Binding a strand and a helix on a PqqD family protein

An exposed beta strand offers a binder backbone hydrogen bonds, but only if the partner lines up well enough to replace the water already there. On this target, a PqqD family protein from Bacteroidales, such a strand lies beside a helix bearing both aromatic and charged side chains. A binder has to cover the greasy surface without stranding the polar groups next to it.

The target sequence is: MVLNPKAGVKLRKVGNQYMIVEANEENANMSDVYSLNHTAALLWQQVEKGGTTPDMLADYLCENFEIDKEVAINDIERQMAEWKSFGLLL

The starting minibinder, 93 residues long, is: NNLRLNKETIERLALIFYDIVRRQMAKYGFPTAEEATEEERKAGKPYFTVEKMTFEIEGDYLAVAVYVFIHGASMDLVKYFPIPIEDAEKALN

Predicted structure:
């Protein structure tokens, strides 16, 4: 299943930090600034390309971080759940 | 205009915004450190702490920033609230 990021969400690098700035869904005058760790930022960049599946993210982790596929799948499941909780993934 | 950021006022505002953020984080499924059970912490389930709040009067607005650290997650969060001064005064009364 292709991952569906919320429209208009953009990852930005500011200094050594990766950030997503988002208007709060309950009050557009409020904003949330998410600071992503390096691995989370790399994964989000893959999602931004479009057409990305969870399995592709797991493969990406295996290729770039020398971890087993089973571990990568679990990490991706946790990451996706986190992003959905914040409304960043639909 | 009528809002003074003395220690008592800051402490009251901190309690108000802590509760607001706690309720918002609960919607994401994140308990506070105190609400998280030992079982949940051992399982690596995320929970949050508030590391810092800042309050600054900017014109007719109170600028509130709440710095949230999410333990066990890949992201940290800062929640920004630009609150009209009159609304902040109402909340304190």

Nothing here is measured in a lab; every structure and every effect is a computer prediction.

At the start, the binder's third strand pairs with the target's strand through Asp76, Val78 and Tyr80. Binder Met75 nestles among target Tyr34, Leu36, Glu82, Trp83, Phe86 and Leu88, while binder Tyr28, Phe30 and Ile70 gather around target Phe86. Each step mutates the parent, meaning the best design so far. Residues belong to the binder unless marked as the target's.

What does Asp76Lys/Leu77Pro do in the third strand? Prediction: the modelled interaction gets much weaker. In the parent, Asp76 pairs with the backbone of target Ser35, and Leu77 rests on target Asp32 and Tyr34. The variant cannot be placed reliably. Proline lacks an amide hydrogen and may distort the strand, though the charge reversal could also matter.

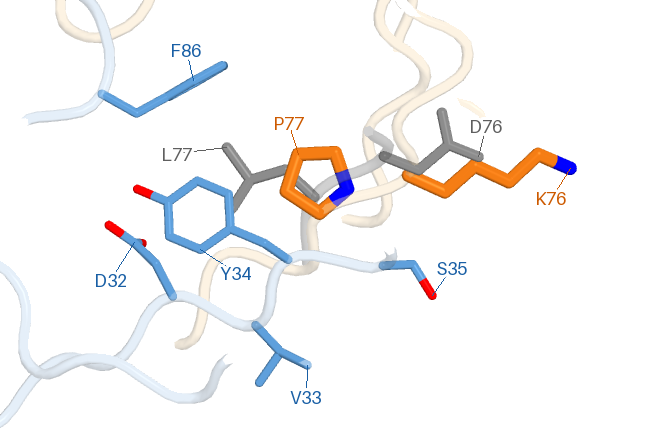
Asp76Lys/Leu77Pro laid onto the parent's pose, with old side chains gray, new ones orange, and target residues, including Asp32, Tyr34 and Ser35, blue. Each close-up shows one of several predicted models, with close polar atoms joined by dashes; the description keeps to bonds found in a majority of the models.

How does Gln24Asn/Val78His, in the first helix and third strand, fare? Prediction: the interaction weakens. Gln24 only grazes the target, whereas Val78 pairs with the backbone of target Val33. No dependable complex emerges, perhaps because histidine favors a strand less than valine does.

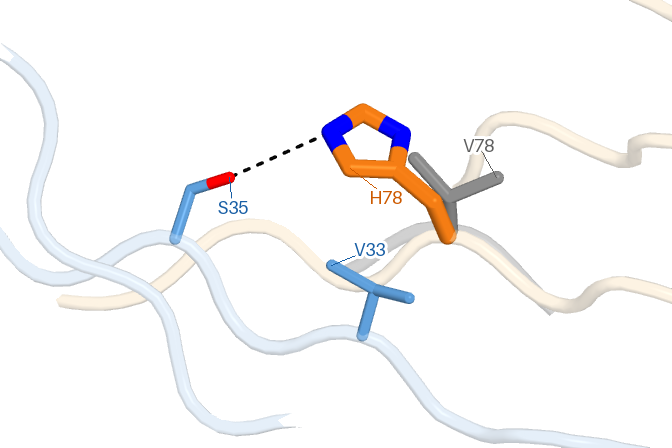
Val78His beside target Val33 and Ser35.

What about Tyr28Lys alone, in the first helix? Prediction: the modelled interaction gets stronger, and this variant becomes the parent. Tyrosine simply leans on target Phe86. Lysine keeps that packing, hydrogen bonds to the same residue's backbone and forms a salt bridge with target Glu25. A flexible hydrocarbon stem with a charged tip seems to suit this mixed surface. Elsewhere, Gln24, Phe30 and Ala73 gain contacts with target Asn24, Ser85 and Glu82, respectively.

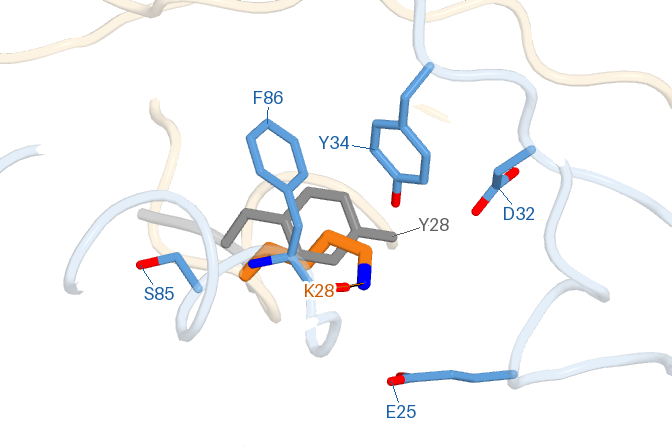
Tyr28Lys with target Glu25, Tyr34 and Phe86.

Does Arg23Ala/Tyr80Ala, in the first helix and third strand, make a difference? Prediction: the interaction holds about level, so the parent stays. Position 23 has no lasting contact either way. Ala80 loses tyrosine's packing on target Val33 but retains the backbone bond to target Ser31, suggesting that the ring is dispensable. The Lys28 salt bridge also goes, with little apparent cost.

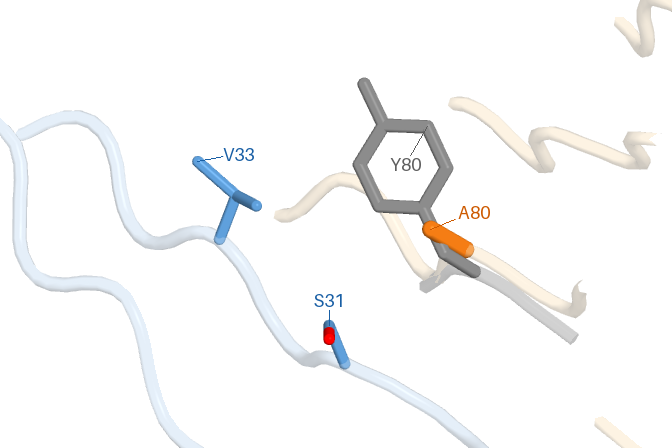
Tyr80Ala next to target Ser31 and Val33.

What follows from Asp76Asn/Leu77Phe? Prediction: a much weaker interaction. The model finds no convincing arrangement to replace the parent's contacts with target Asp32, Tyr34 and Ser35. Asparagine removes a charge and phenylalanine adds a rigid ring, and either could be responsible.

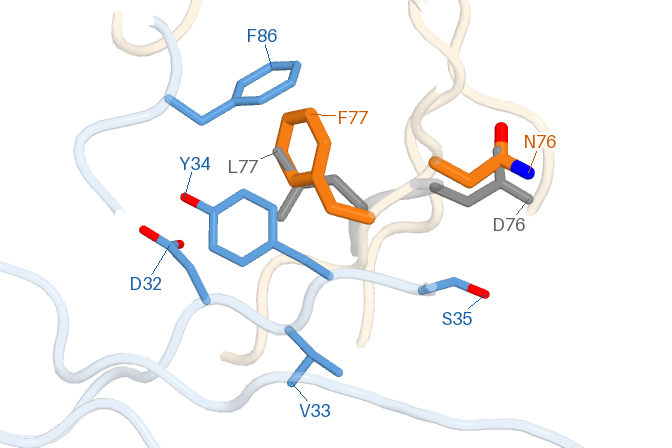
Asp76Asn/Leu77Phe near target Asp32, Tyr34 and Ser35.

What happens with Lys79His, farther along the third strand? Prediction: this single mutation weakens the interaction greatly. Lys79 lies against target Asp32 and forms a salt bridge with it, while the histidine variant's placement is uncertain. Histidine is shorter and mostly neutral, so it probably cannot supply the reach and charge that suit this aspartate.

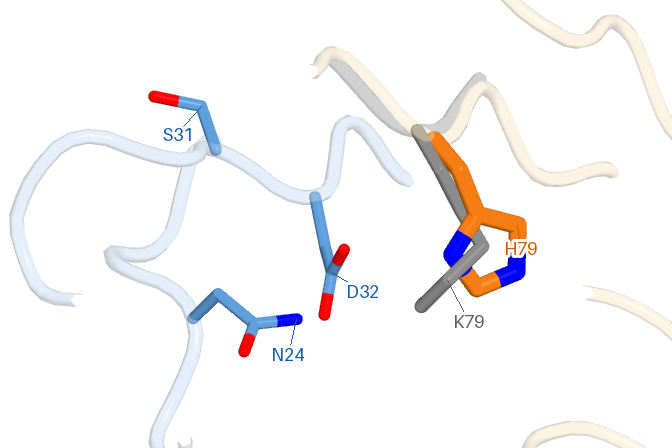
Lys79His with target Asn24, Ser31 and Asp32.

How about Ala73His/Asp76Leu, spanning the third strand and the loop before it? Prediction: the modelled interaction gets far weaker. His73 keeps alanine's contact with target Glu82 and adds target Phe86, and Leu76 still pairs with target Ser35. However, Lys28 loses its hydrogen bond, and Lys79 and Pro82 lose some packing. Extra bulk may shift the binder's seating.

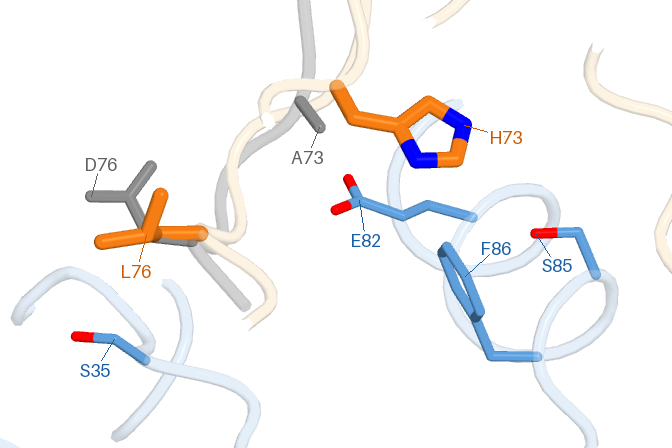
Ala73His/Asp76Leu beside target Ser35, Glu82 and Phe86.

Where does Asp76Glu/Leu77Phe lead? Prediction: to a large drop in interaction strength. The parent's fit against target Tyr34 and Ser35 gives way to an unreliable pose. Phe77 has now fared badly beside both a neutral and an acidic neighbor, which casts suspicion on the ring, although both variants also give up Asp76.

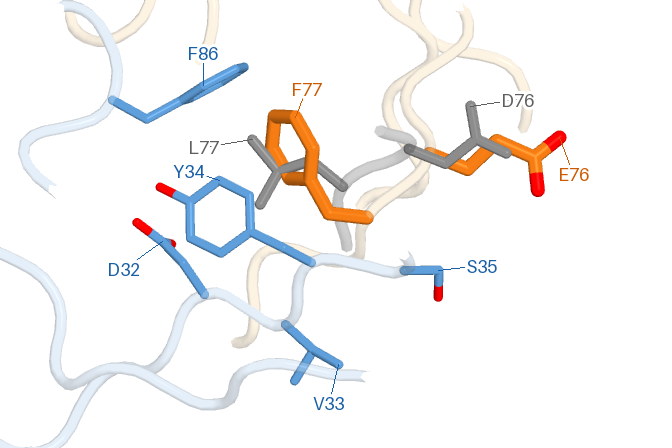
Asp76Glu/Leu77Phe laid onto the parent's pose near target Asp32, Tyr34 and Ser35.

What is the effect of Lys28Tyr/Asp76Glu? Prediction: the interaction becomes much weaker. Tyr28 still touches target Phe86 but lacks lysine's polar contacts. Glu76 keeps the backbone bond to target Ser35, while Phe30, Lys79 and Tyr80 lose some packing. The loss exceeds the earlier gain from Tyr28Lys, hinting that the longer acid carries its own cost.

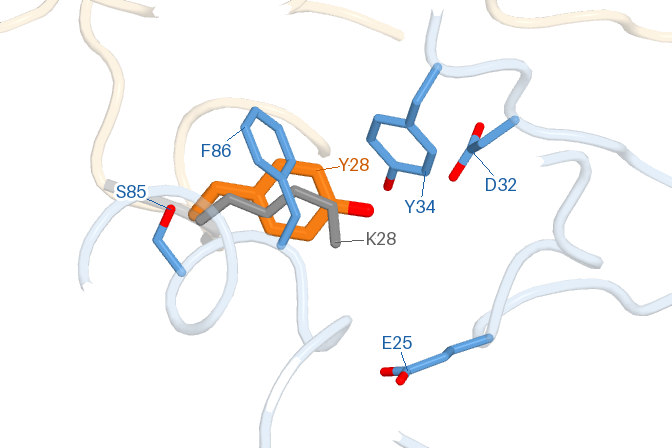
Lys28Tyr with target Glu25, Ser85 and Phe86.

What does Phe81Tyr/Pro82Asp do at the far end of the third strand? Prediction: the interaction strengthens, and both mutations are kept. Tyr81 sits on target Met30 as phenylalanine does. Asp82 trades proline's packing on target Asn29 and Met30 for a backbone bond with that asparagine. Removing proline frees an amide hydrogen, plausibly extending the strand pairing, though neither mutation is tested alone. The Gln24 hydrogen bond and Lys28 salt bridge drop out.

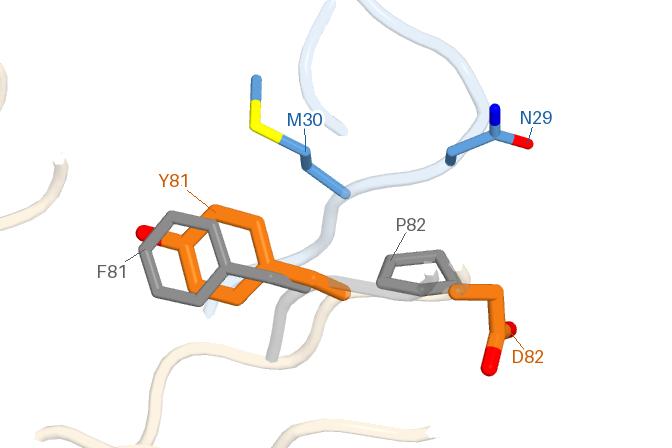
Phe81Tyr/Pro82Asp beside target Asn29 and Met30.

How do the loop mutations Pro46Leu/Gly72Asn fare? Prediction: a stronger interaction, giving a new parent. Pro46 has no persistent contact, but Leu46 reaches target Glu82 as Ala73 eases off it. Position 72 only brushes that glutamate before and after. The new packing may help, as may a change in loop shape on replacing proline and glycine.

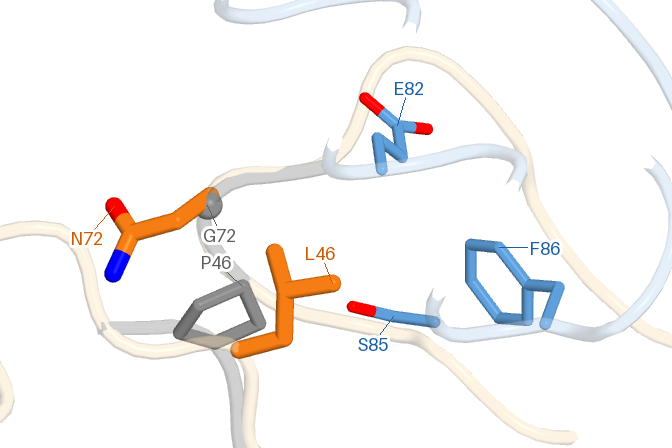
Pro46Leu/Gly72Asn with target Glu82, Ser85 and Phe86.

What comes of Phe30Val/Asp82Gln, in a loop and the third strand? Prediction: the modelled interaction gets stronger, and the pair carries forward. Val30 lets go of target Ser85 but stays on target Phe86, where Met25 and Lys28 now pack, the lysine without its hydrogen bond. Gln82 retains the backbone bond to target Asn29. The smaller valine may let its neighbors close in, or shedding a negative charge may help.

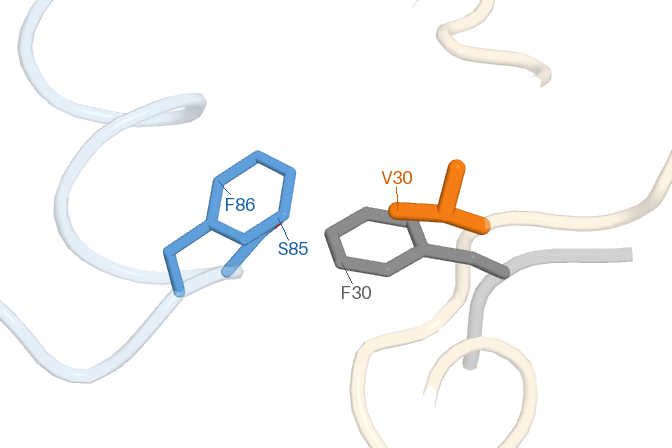
Phe30Val next to target Ser85 and Phe86.

And Ser74Leu/Tyr81Ser, near opposite ends of the third strand? Prediction: the interaction weakens sharply. From its loop, Ser74 hydrogen bonds with target Asn37, Gln79 and Glu82, using both backbone and hydroxyl, while Tyr81 covers target Met30. The variant has no trustworthy placement. Leucine cannot replace the hydroxyl's bonds, a plausible cause, although the ring is lost at the same time.

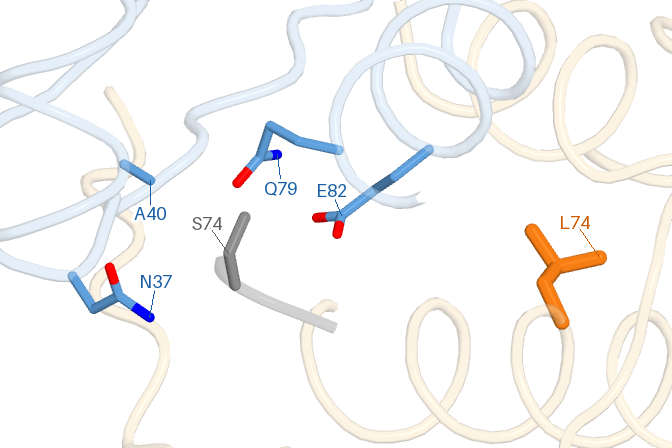
Ser74Leu laid onto the parent's pose among target Asn37, Ala40, Gln79 and Glu82.

What happens with Asp76Glu/Tyr80Arg? Prediction: the interaction gets weaker. The binder adopts a different pose, in which the backbone bonds to target Ser35 and Ser31 are gone and neither new residue holds a contact. Side chains can apparently influence strand pairing even where the bonds belong to the backbone.

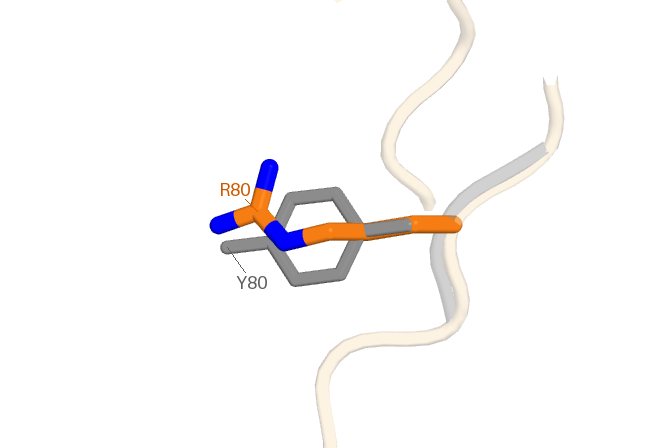
Tyr80Arg with the old binder laid onto the new pose, where no target residue is near enough to draw.

How does Leu46Arg/Tyr81Ser compare? Prediction: strength is essentially unchanged, and the parent is retained. Arg46 still lies against target Glu82 but brings its charge close to target Arg78. Ser81 touches target Met30 and adds a hydrogen bond to the backbone of target Asn29, so gains and losses may cancel. Tolerance of Ser81 here points to Ser74Leu as the likelier problem in the earlier pair.

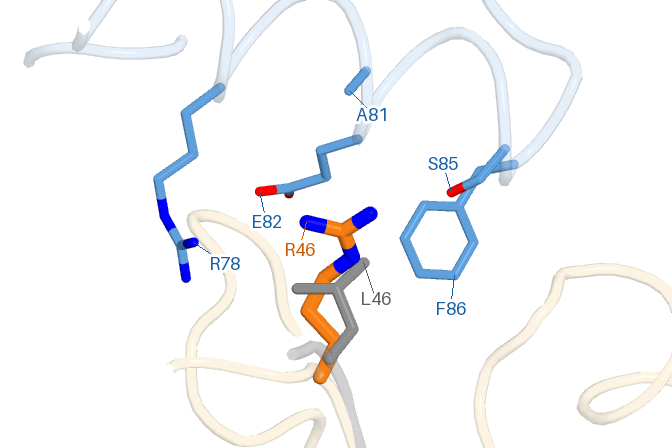
Leu46Arg near target Arg78, Glu82 and Phe86.

What does Lys28Arg/Ala73Leu bring? Prediction: a far weaker modelled interaction. Arg28 adds salt bridges to target Glu22 and Asp32 and a hydrogen bond to target Tyr34, and Leu73 presses on target Glu82 and Phe86. Yet Ser74 loses its bonds to target Asn37 and Gln79. The new contacts seem a poor trade for that network.

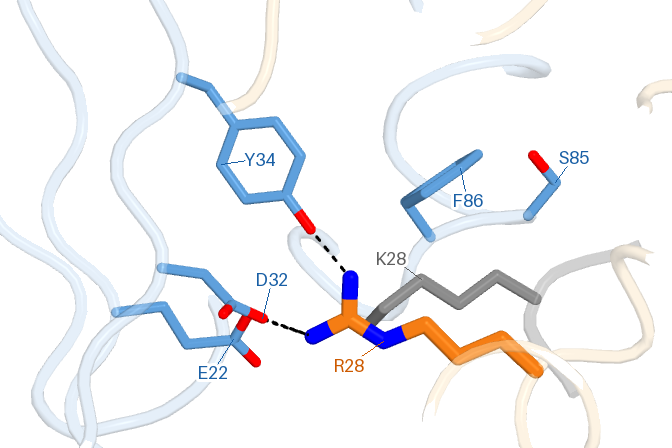
Lys28Arg with target Glu22, Asp32, Tyr34 and Phe86.

What about the branched side chains of Ala73Thr/Asp76Ile? Prediction: the interaction loses a great deal of strength. Thr73 settles against target Glu82, which alanine only skims, and Ile76 preserves the pairing with target Ser35. Between them, Ser74 again loses its backbone bonds to target Asn37, suggesting that this loop is easily displaced.

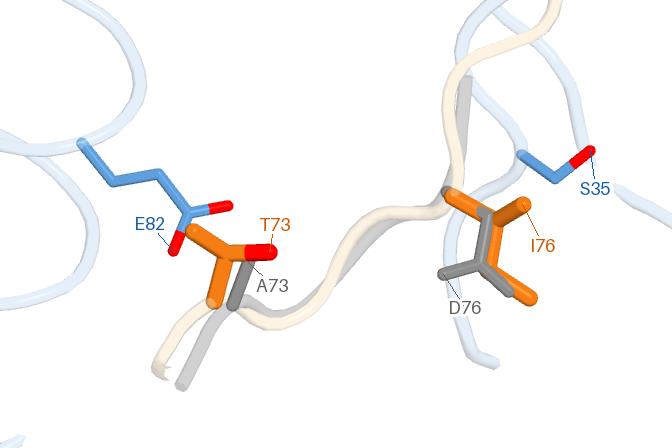
Ala73Thr/Asp76Ile beside target Ser35 and Glu82.

How does trimming the strand with Asp76Gly/Leu77Ala turn out? Prediction: the interaction weakens. Gly76 still pairs with target Ser35, but Ala77 reaches only target Tyr34, losing target Asp32, and Met75 slips off target Trp83. Thinner packing and a more flexible backbone could both contribute.

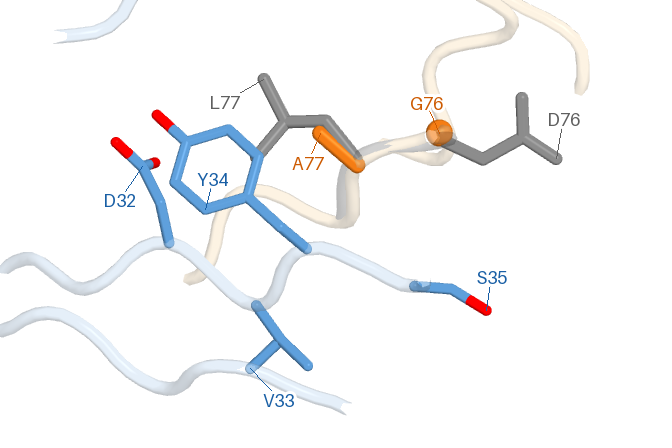
Asp76Gly/Leu77Ala along target Asp32, Val33, Tyr34 and Ser35.

What results from Ala73Arg/Val78Ile? Prediction: the modelled interaction gets much weaker. Arg73 makes fuller contact with target Glu82 than alanine does, and Ile78 keeps the backbone bond to target Val33. These contacts do not explain the loss, though it matches every other step that enlarges position 73.

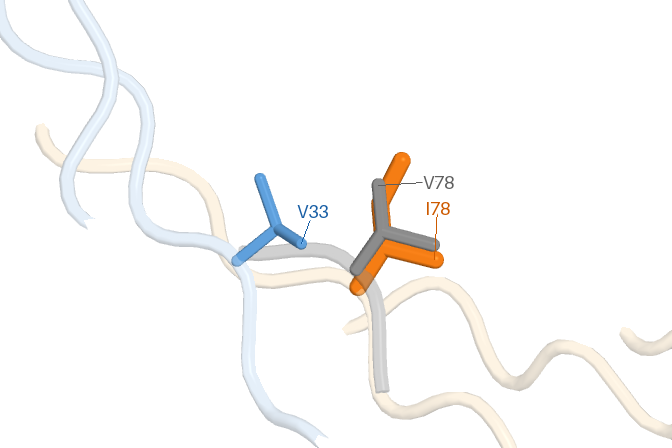
Val78Ile next to target Val33.

The best design overall carries Tyr28Lys/Phe30Val/Pro46Leu/Gly72Asn/Phe81Tyr/Pro82Gln. Its interface is confidently modelled, and its predicted interaction is far stronger than that of the start.

Its sequence is: NNLRLNKETIERLALIFYDIVRRQMAKKGVPTAEEATEEERKAGKLYFTVEKMTFEIEGDYLAVAVYVFIHNASMDLVKYYQIPIEDAEKALN

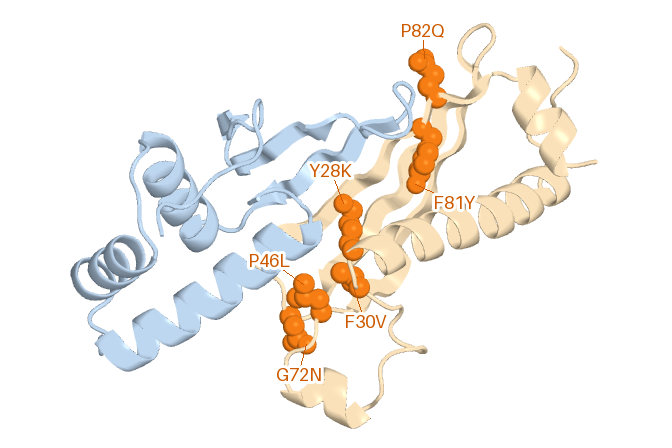
The whole final complex, with the target pale blue, the binder pale orange and side chains that differ from the start as orange spheres.

The predictions favor a binder whose backbone pairs along the target from Asn37 to Asn29, through binder positions 74, 76, 78, 80 and 82. Along that stretch they favor a small hydroxyl at 74 for target Gln79 and Glu82, leucine at 77 against target Tyr34, lysine at 79 for target Asp32, and a residue with a free backbone amide at 82. Met75, never varied, fills the largely hydrophobic pocket between strand and helix. Around target Phe86, the preferred design uses Met25, Lys28, Val30 and Ile70, with Leu46 on nearby target Glu82. The rings at 80 and 81 appear optional.

The changes to avoid are histidine at 79 and, with less certainty because they come only in pairs, enlarging Ala73 or replacing Ser74, Asp76, Leu77 or Val78. Above all, the predictions favor keeping the strand pairing and the Ser74 network intact over adding side-chain contacts at their expense.